The target was RNA polymerase subunit sigma-70 from an unclassified Streptomyces, possibly just one domain of it.

Target sequence: MATGDDDGLLAVLDPDVMARSGAAVTTGAAAVARGASSYAHLAAAARPALVDGATGLVVLVDGRVERALAFTFVGGGRIALIDVTSDPGRLSQLNVTLPWFRN

Starting nanobody, numbered sequentially: QVQLQESGGGLVQAGSSLRLACAATGSTKNIIQMGWYRQAPGKQRGMVAIINSMGETKYADSVKGRFTISRDNAKNTVYLQMNSLKPEDTATYYCHAEKLGMGRSSGGDQDYWGQGTQVTVSS

Backbone model:
């Protein structure tokens, strides 16, 4: 399944997807998928969430949110924008809704 | 920085109903869970019913089918409808709120408790 993980992510990303983190921007499904694989070690700490009402993920460290991802979708359910928040000041401004853990 | 105010307790006969309310005020951003715990004299405080910000609920086995928790998000208020009350339900009922920590923060508790409201059920 190692090669299928990148292929699976490419299937859900819009070809022109943009990932934003502060001023940094990555554009294009292949580039975004490559960037996401460098964060694969955080997957066990990632949890589904609503981030300011948007579908997203939060990364928990010691029970605290240290990173939040908010997704924007286009038609067909593909991800067109990923907004990444990791700055503590900006994190404190987010409204997060979190389901109970399933694992 | 979160204040929880309980209301609705009292003395009732077995088989009666009561409705508890808990209003949260103050810095209520990112409260992700609220609920009710109870403690009888000489016992540990135990979960009765909890509800999360997505509306998922959990109940203690001893109250399933008799108690219902609900939430009014607009008022930051949770309710516990208690039907078919029994003498073993006699306890102090405490409201609890869990607040999600956002980022690296040294301040602020993540768990908040009300002062409690007494429910007494006589035979």
């Amino acid at each position: 399944m190692a090669t299928g993980d990148d292929d699976g992510l490419l299937a859900v990303l819009d070809p022109d997807v943009m990932a934003r983190s502060g001023a940094a921007v990555t554009t294009g499904a292949a580039a975004v998928a490559r960037g996401a694989s460098s964060y694969a070690h955080l997957a066990a700490a990632a949890r589904p969430a609503l981030v300011d009402g948007a579908t997203g993920l939060v990364v928990l460290v010691d029970g605290r949110v240290e990173r939040a991802l908010a997704f924007t979708f286009v038609g067909g359910g593909r991800i067109a924008l990923i907004d990444v928040t990791s700055d503590p000041g900006r994190l404190s401004q987010l409204n997060v809704t979190l389901p109970w853990f399933r694992n | 920085q979160v204040q929880l105010q309980e209301s609705g307790g009292g003395l009732v006969q077995a088989g009666s109903s009561l409705r508890l309310a808990c209003a949260a005020t103050g810095s209520t951003k990112n409260i992700i869970q609220m609920g009710w715990y109870r403690q009888a004299p000489g016992k540990q405080r135990g979960m009765v019913a909890i509800i999360n910000s997505m509306g998922e609920t959990k109940y203690a086995d001893s109250v399933k089918g008799r108690f219902t928790i609900s939430r009014d998000n607009a008022k930051n208020t949770v309710y516990l409808q208690m039907n078919s009350l029994k003498p073993e339900d006699t306890a102090t009922y405490y409201c609890h709120a869990e607040k999600l920590g956002m980022g690296r923060s040294s301040g602020g508790d993540q768990d908040y408790w009300g002062q409690g409201t007494q429910v007494t059920v006589s035979s």

All structures and outcomes here were computed, and none was measured in an assay.

## Step 1: Positions 52 and 56

The first edits were p.Asn52Arg + p.Glu56Arg, in the binder's CDR2 loop. Both original residues lay against the target's Trp100, and Glu56 also hydrogen-bonded to its backbone.

The variant was far less likely to bind, by the model, and was discarded. It could not be placed reliably on the target. Two long, positive side chains may have crowded this aromatic patch or repelled the target's nearby Arg102.

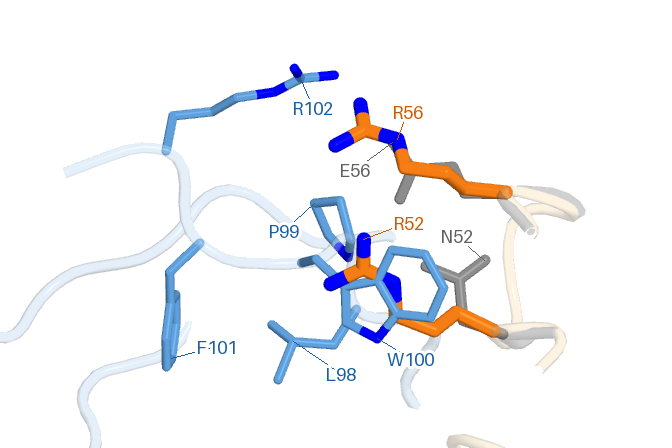
Edits p.Asn52Arg + p.Glu56Arg are overlaid on the parent's pose near target Trp100, Phe101 and Arg102, with old side chains gray, new ones orange and target residues blue. These views use one predicted model apiece and draw its polar contacts as dashes; the description keeps to bonds found in a majority of the models.

## Step 2: Position 105

In CDR3, p.Ser105Lys replaced a serine that had no consistent contact with the target.

Predicted binding was essentially unchanged, and the parent was kept. The lysine only grazed the target's Arg64, so this position probably contributed little with either side chain.

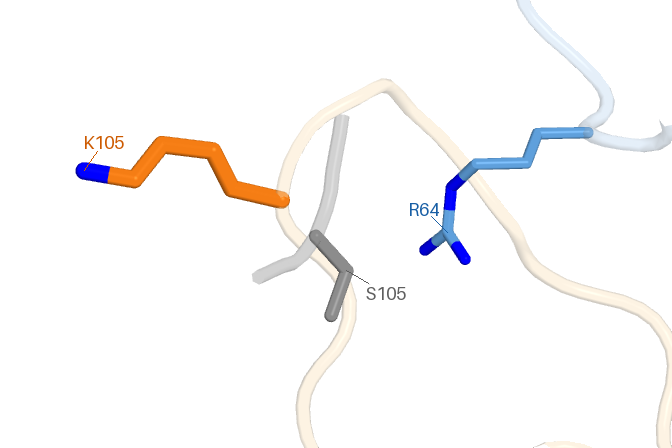
Edit p.Ser105Lys is shown with target Arg64.

## Step 3: Positions 58 and 103

Next came p.Lys58Tyr + p.Gly103Trp. Lys58 in CDR2 rested on the target's Trp100, while Gly103 in CDR3 used its backbone to hydrogen-bond with target Arg64 and Val65.

The pair was predicted to weaken binding sharply and was dropped. No trustworthy pose emerged. Glycine allows close backbone pairing that tryptophan could obstruct, but the Lys58 edit may have been enough by itself.

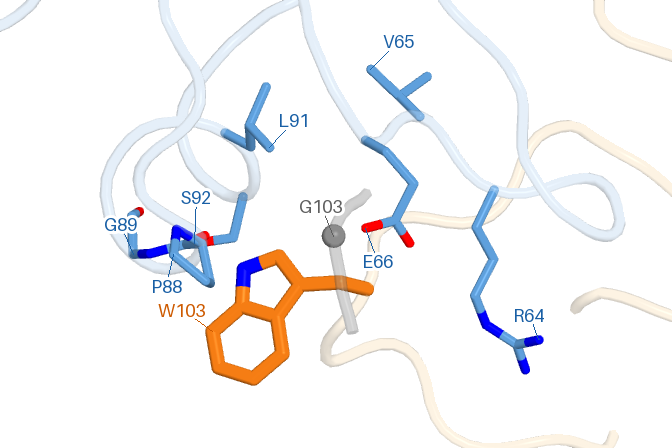
Edit p.Gly103Trp is shown among target residues including Arg64, Val65 and Leu91.

## Step 4: Position 52

The edit p.Asn52Ser shortened the CDR2 side chain lying against the target's Trp100.

This design was expected to be a weaker binder, so the parent stayed. Serine hardly reached the tryptophan. It remained polar, but was probably too short to cover the ring as asparagine had.

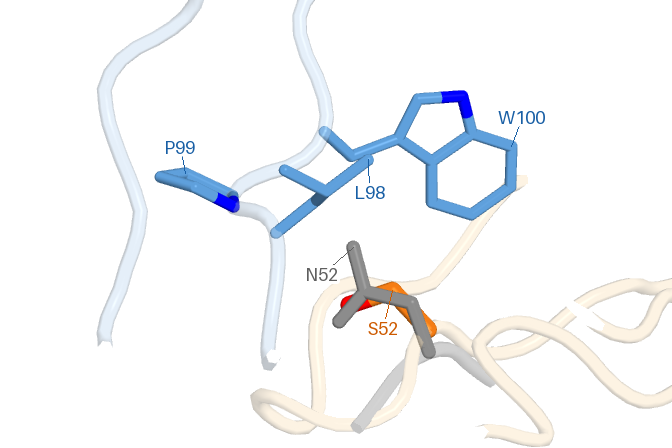
Edit p.Asn52Ser is shown beside target Leu98, Pro99 and Trp100.

## Step 5: Position 58

With p.Lys58Phe, an aromatic ring replaced the binder lysine that leaned on the target's Trp100.

The model rated the variant much less likely to bind, and it was set aside. Its placement was uncertain, as in step 3, but here one edit was responsible. Pairing two rings can look attractive, yet lysine's flexibility or charge apparently mattered more.

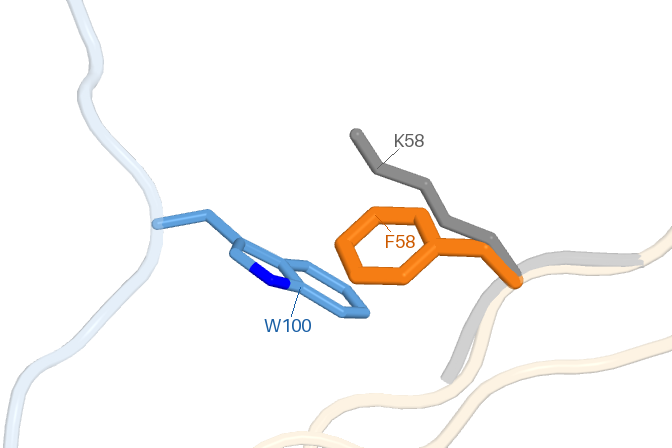
Edit p.Lys58Phe is overlaid on the parent's pose beside target Trp100.

## Step 6: Position 32

In CDR1, p.Ile32Val removed one carbon from a side chain that only brushed the target's Val96.

The edit was predicted to strengthen binding, and the variant became the parent. Val32 settled against target Leu98. The binder's Gln33, Ser53 and Gly108 gained hydrogen bonds to target Arg102, Leu98 and Arg64, respectively, while Gly103 lost its bond to Arg64. Such scattered changes suggested that the smaller residue let the whole interface reseat.

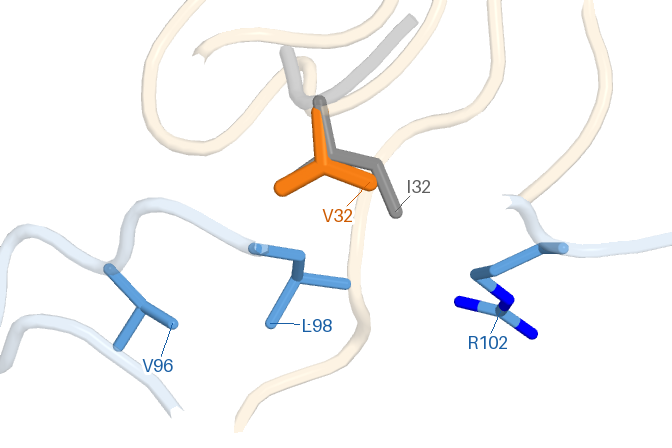
Edit p.Ile32Val is shown with target Val96, Leu98 and Arg102.

## Step 7: Positions 58 and 104

This step combined p.Lys58Tyr + p.Arg104Tyr. In the new parent, Lys58 lay against the target's Phe101 instead of Trp100, and Arg104 in CDR3 skimmed target Arg64, Val65 and Glu66.

A far weaker binder was expected, and neither edit was kept. The model found no dependable pose. An aromatic residue at 58 had already done this alone, so little could be learned about position 104.

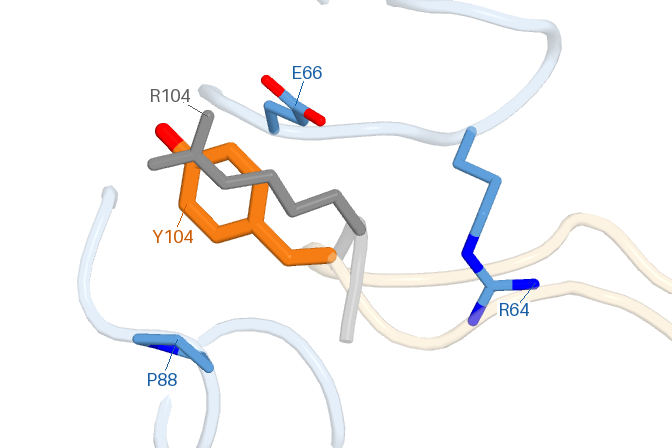
Edit p.Arg104Tyr is shown near target Arg64, Glu66 and Pro88.

## Step 8: Positions 32 and 56

The edits p.Val32Gln + p.Glu56Asp altered CDR1 and CDR2. Val32 had been in contact with the target's Leu98, and Glu56 with its Phe101.

By the model, this variant was more likely to bind, and it took over as parent. Gln32 kept the Leu98 contact and added hydrogen bonds to the backbone of target Val96 and Leu98. Asp56 made no lasting contact, while binder Gln33 lost touch with target Phe101 and Ser53 lost its hydrogen bond. Glutamine's amide plausibly satisfied exposed backbone groups as valine could not, though the edits were not tested separately.

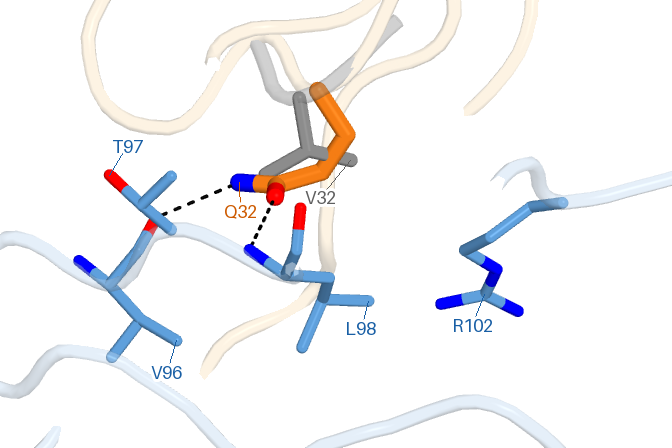
Edit p.Val32Gln is shown with target Val96, Thr97, Leu98 and Arg102.

## Step 9: Positions 53 and 101

In p.Ser53Asn + p.Gly101Asp, the CDR2 serine had lightly touched the target's Thr97, and the CDR3 glycine had paired backbone to backbone with target Val65.

Together they were predicted to weaken binding, and the parent was retained. Asp101 preserved the pairing and formed a salt bridge with target Arg64, while Asn53 only grazed target Val96 and Thr97. The contacts did not explain the decline, though losing glycine's flexibility might have outweighed the salt bridge.

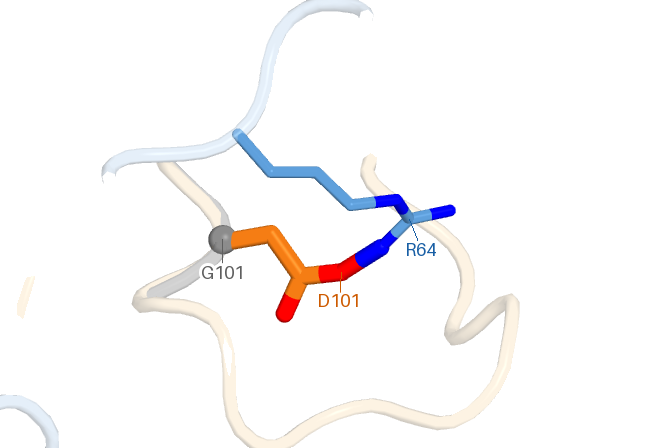
Edit p.Gly101Asp is shown beside target Arg64.

## Step 10: Positions 30 and 58

The next pair was p.Asn30Tyr + p.Lys58Ile. Asn30 in CDR1 hydrogen-bonded to the backbone of target Leu94 and Val96, whereas Lys58 had no persistent contact in this parent.

Binding became far less likely, by the model, and the variant was abandoned. It had no convincing pose. Tyrosine probably could not reproduce the compact amide's hydrogen bonds, but losing Lys58 was again a competing explanation.

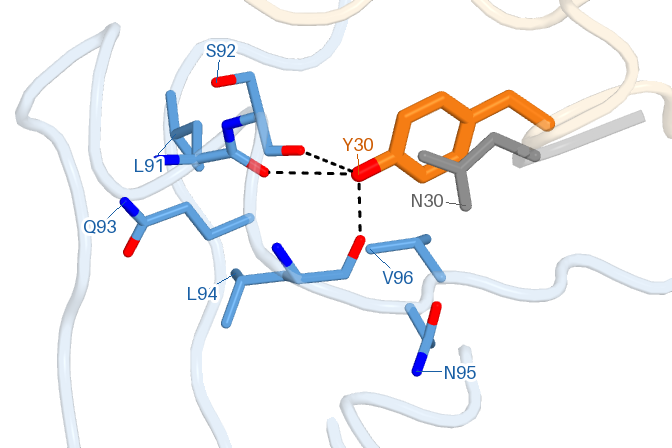
Edit p.Asn30Tyr is shown along the target stretch from Leu91 to Val96.

## Step 11: Position 102

The edit p.Met102Tyr changed a CDR3 methionine nestled among the target's Val65, Leu91 and Val96.

The result was expected to be a much weaker binder and was not kept. Tyrosine reached the same residues and also target Ser92, while binder Met54 lost contact with target Thr97. A rigid ring with a hydroxyl probably fitted this hydrophobic site less well than a pliable methionine.

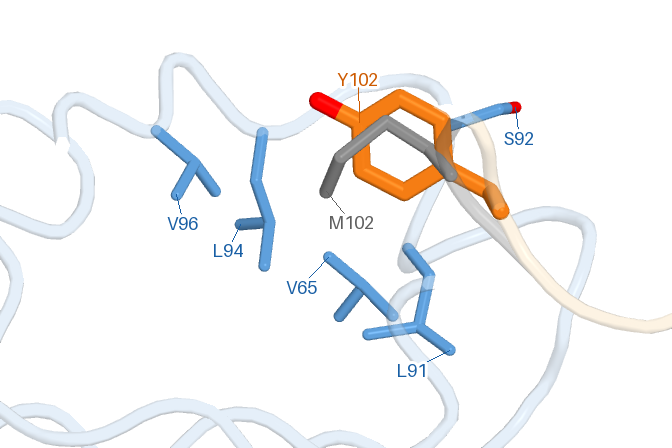
Edit p.Met102Tyr is shown among target Val65, Leu91, Ser92, Leu94 and Val96.

## Step 12: Position 54

In CDR2, p.Met54Tyr replaced a side chain resting on the target's Thr97 and Pro99.

Weaker binding was predicted, leaving the parent in place. Tyr54 extended its contacts to target Leu50 and Leu98, and binder Gly103 regained its hydrogen bond to target Arg64. These gains did not account for the outcome; the ring may simply have been too bulky to sit comfortably.

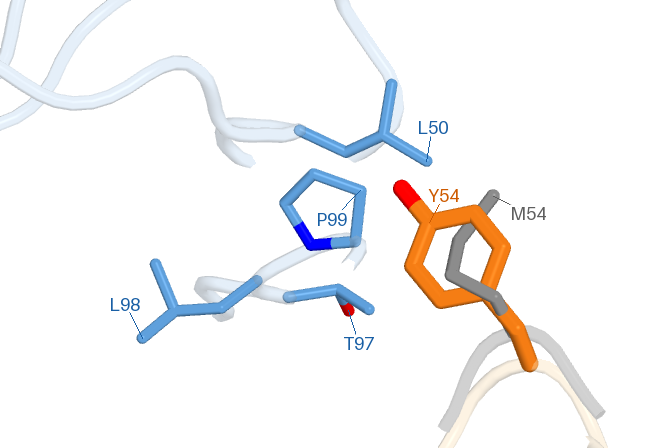
Edit p.Met54Tyr is shown with target Leu50, Thr97, Leu98 and Pro99.

## Step 13: Positions 32 and 102

Two tryptophans entered with p.Gln32Trp + p.Met102Trp. Gln32 had hydrogen-bonded to the backbone of target Val96 and Leu98, and Met102 had filled the site between target Val65, Leu91 and Val96.

The model made this variant far less likely to bind, and it went no further. No credible pose was found. Either large ring could have been responsible, although the result agreed with the poor showing of tyrosine at 102.

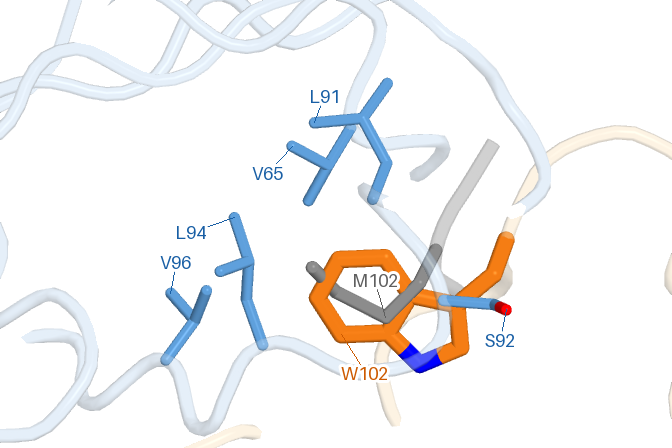
Edit p.Met102Trp is shown among target Val65, Leu91, Leu94 and Val96.

## Step 14: Positions 54 and 98

This step joined p.Met54Val + p.Glu98Phe. Met54 touched the target's Thr97 and Pro99, and Glu98 in CDR3 lay against target Arg102 in a salt bridge.

The variant was expected to be a stronger binder and became the parent. Val54 kept only the Pro99 contact, and Phe98 lay against Arg102. Binder Lys29 and Ser53 gained hydrogen bonds to the backbone of target Ser92 and Leu98, respectively, and Gln33 returned to target Phe101. A smaller residue at 54 may have let CDR2 approach more closely, and an aromatic face can attract arginine's charge, but neither edit could be credited alone.

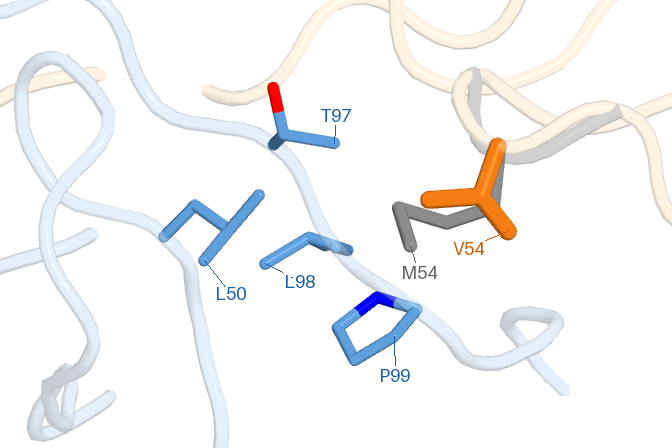
Edit p.Met54Val is shown with target Leu50, Thr97, Leu98 and Pro99.

## Step 15: Positions 51 and 58

Both edits in p.Ile51Phe + p.Lys58Val fell in CDR2. Ile51 had only glancing contact with the target's Phe101, while Lys58 rested against it.

They were predicted to weaken binding severely and were discarded. The pose was unreliable, as in every variant lacking Lys58. That pattern pointed to the lysine, although a cost from Phe51 could not be excluded.

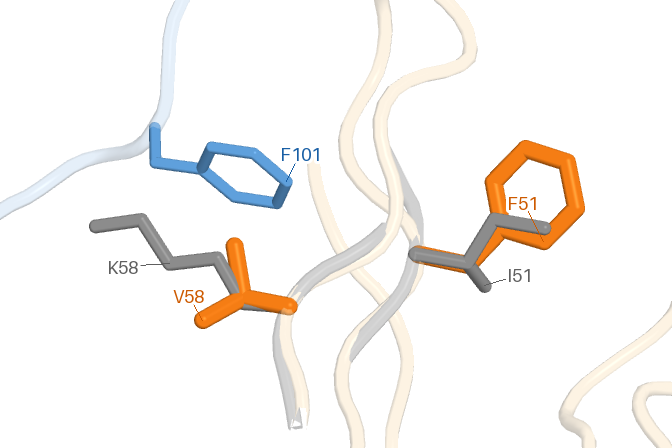
Edits p.Ile51Phe + p.Lys58Val are overlaid on the parent's pose beside target Phe101.

## Step 16: Positions 29 and 53

The edits p.Lys29Asn + p.Ser53Ala changed two hydrogen-bonding residues. Lys29 in CDR1 bonded to the backbone of target Ser92 and Gln93 and touched Asn95; Ser53 in CDR2 bonded to the backbone of target Leu98.

The variant was about as likely to bind as the parent, by the model, so the parent stood. Asn29 held no regular contact, and Ala53 merely brushed target Thr97 and Leu98. The lost bonds seemed dispensable, perhaps because water could satisfy the same groups.

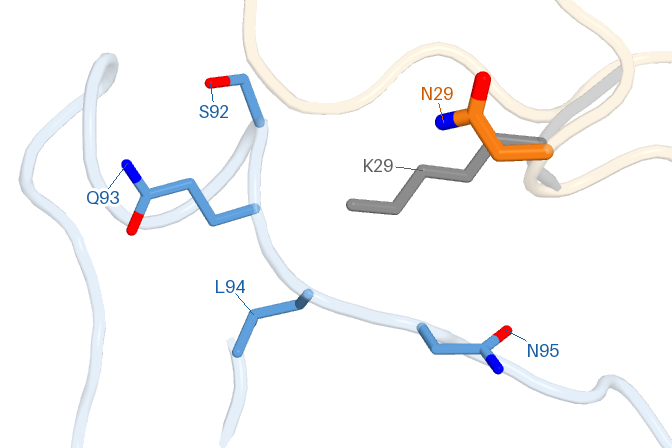
Edit p.Lys29Asn is shown beside target Ser92, Gln93, Leu94 and Asn95.

## Step 17: Positions 51 and 52

With p.Ile51Trp + p.Asn52Trp, neighboring CDR2 residues were enlarged. Ile51 had grazed the target's Phe101, and Asn52 had sat against it.

A weaker binder was expected, and the parent was kept. Trp52 touched target Phe101 and Arg102, while Trp51 made no stable contact. Binder Gln32 shifted its side-chain packing from target Leu98 to Phe101, Gln33 lost its bond to target Arg102, and Asp56 came against that arginine. Binder Lys29 switched a hydrogen bond from target Ser92 to Asn95. The added bulk probably displaced CDR1 from a better fit.

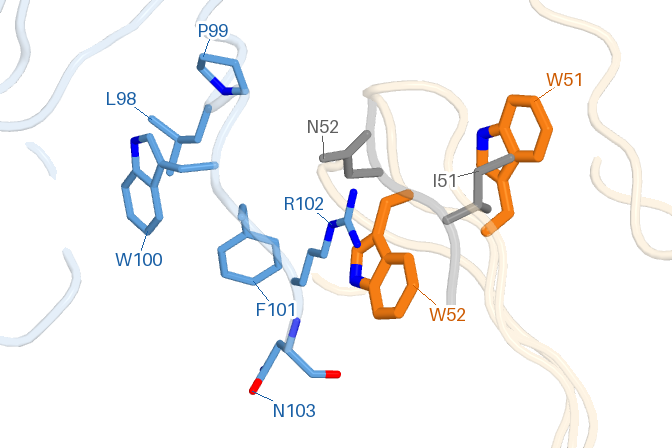
Edits p.Ile51Trp + p.Asn52Trp are shown along the target stretch from Leu98 to Asn103.

## What the target wants from a binder

The best design came from step 14 and differed from the start by p.Ile32Gln + p.Met54Val + p.Glu56Asp + p.Glu98Phe. It was expected to be a far stronger binder than the starting nanobody, and its interface was modelled with confidence.

Final sequence: QVQLQESGGGLVQAGSSLRLACAATGSTKNIQQMGWYRQAPGKQRGMVAIINSVGDTKYADSVKGRFTISRDNAKNTVYLQMNSLKPEDTATYYCHAFKLGMGRSSGGDQDYWGQGTQVTVSS

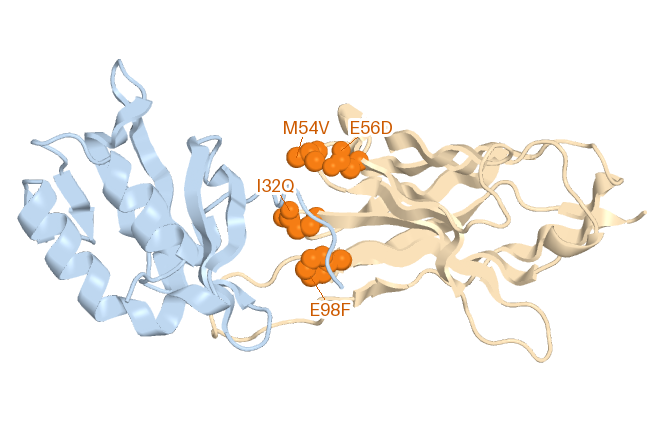
The final complex is shown with the target pale blue, the binder pale orange and side chains that differ from the start as orange spheres.

The predictions favored a binder that hydrogen-bonded to the exposed backbone of the target's Leu94 to Arg102 loop, using amide side chains at binder positions 30, 32 and 33. In CDR3, they favored flexible, nonaromatic Met102, which joined Leu100 in covering the hydrophobic patch around target Val65 and Val96. Binder Gly101 and Gly103 paired with the backbone of target Val65, and no variant replacing either improved.

Around target Phe101, the predictions favored medium-sized Asn52 and, most consistently, long, charged Lys58. Compact Val54 by target Pro99 and aromatic Phe98 by target Arg102 were favored as a pair. Binder positions 29, 53 and 105 tolerated some change.

The predictions argued against aromatic or branched hydrophobic residues at binder position 58, large rings at 54 and 102, and added bulk across 51 and 52. Extra contacts, even a salt bridge, did not reliably strengthen predicted binding.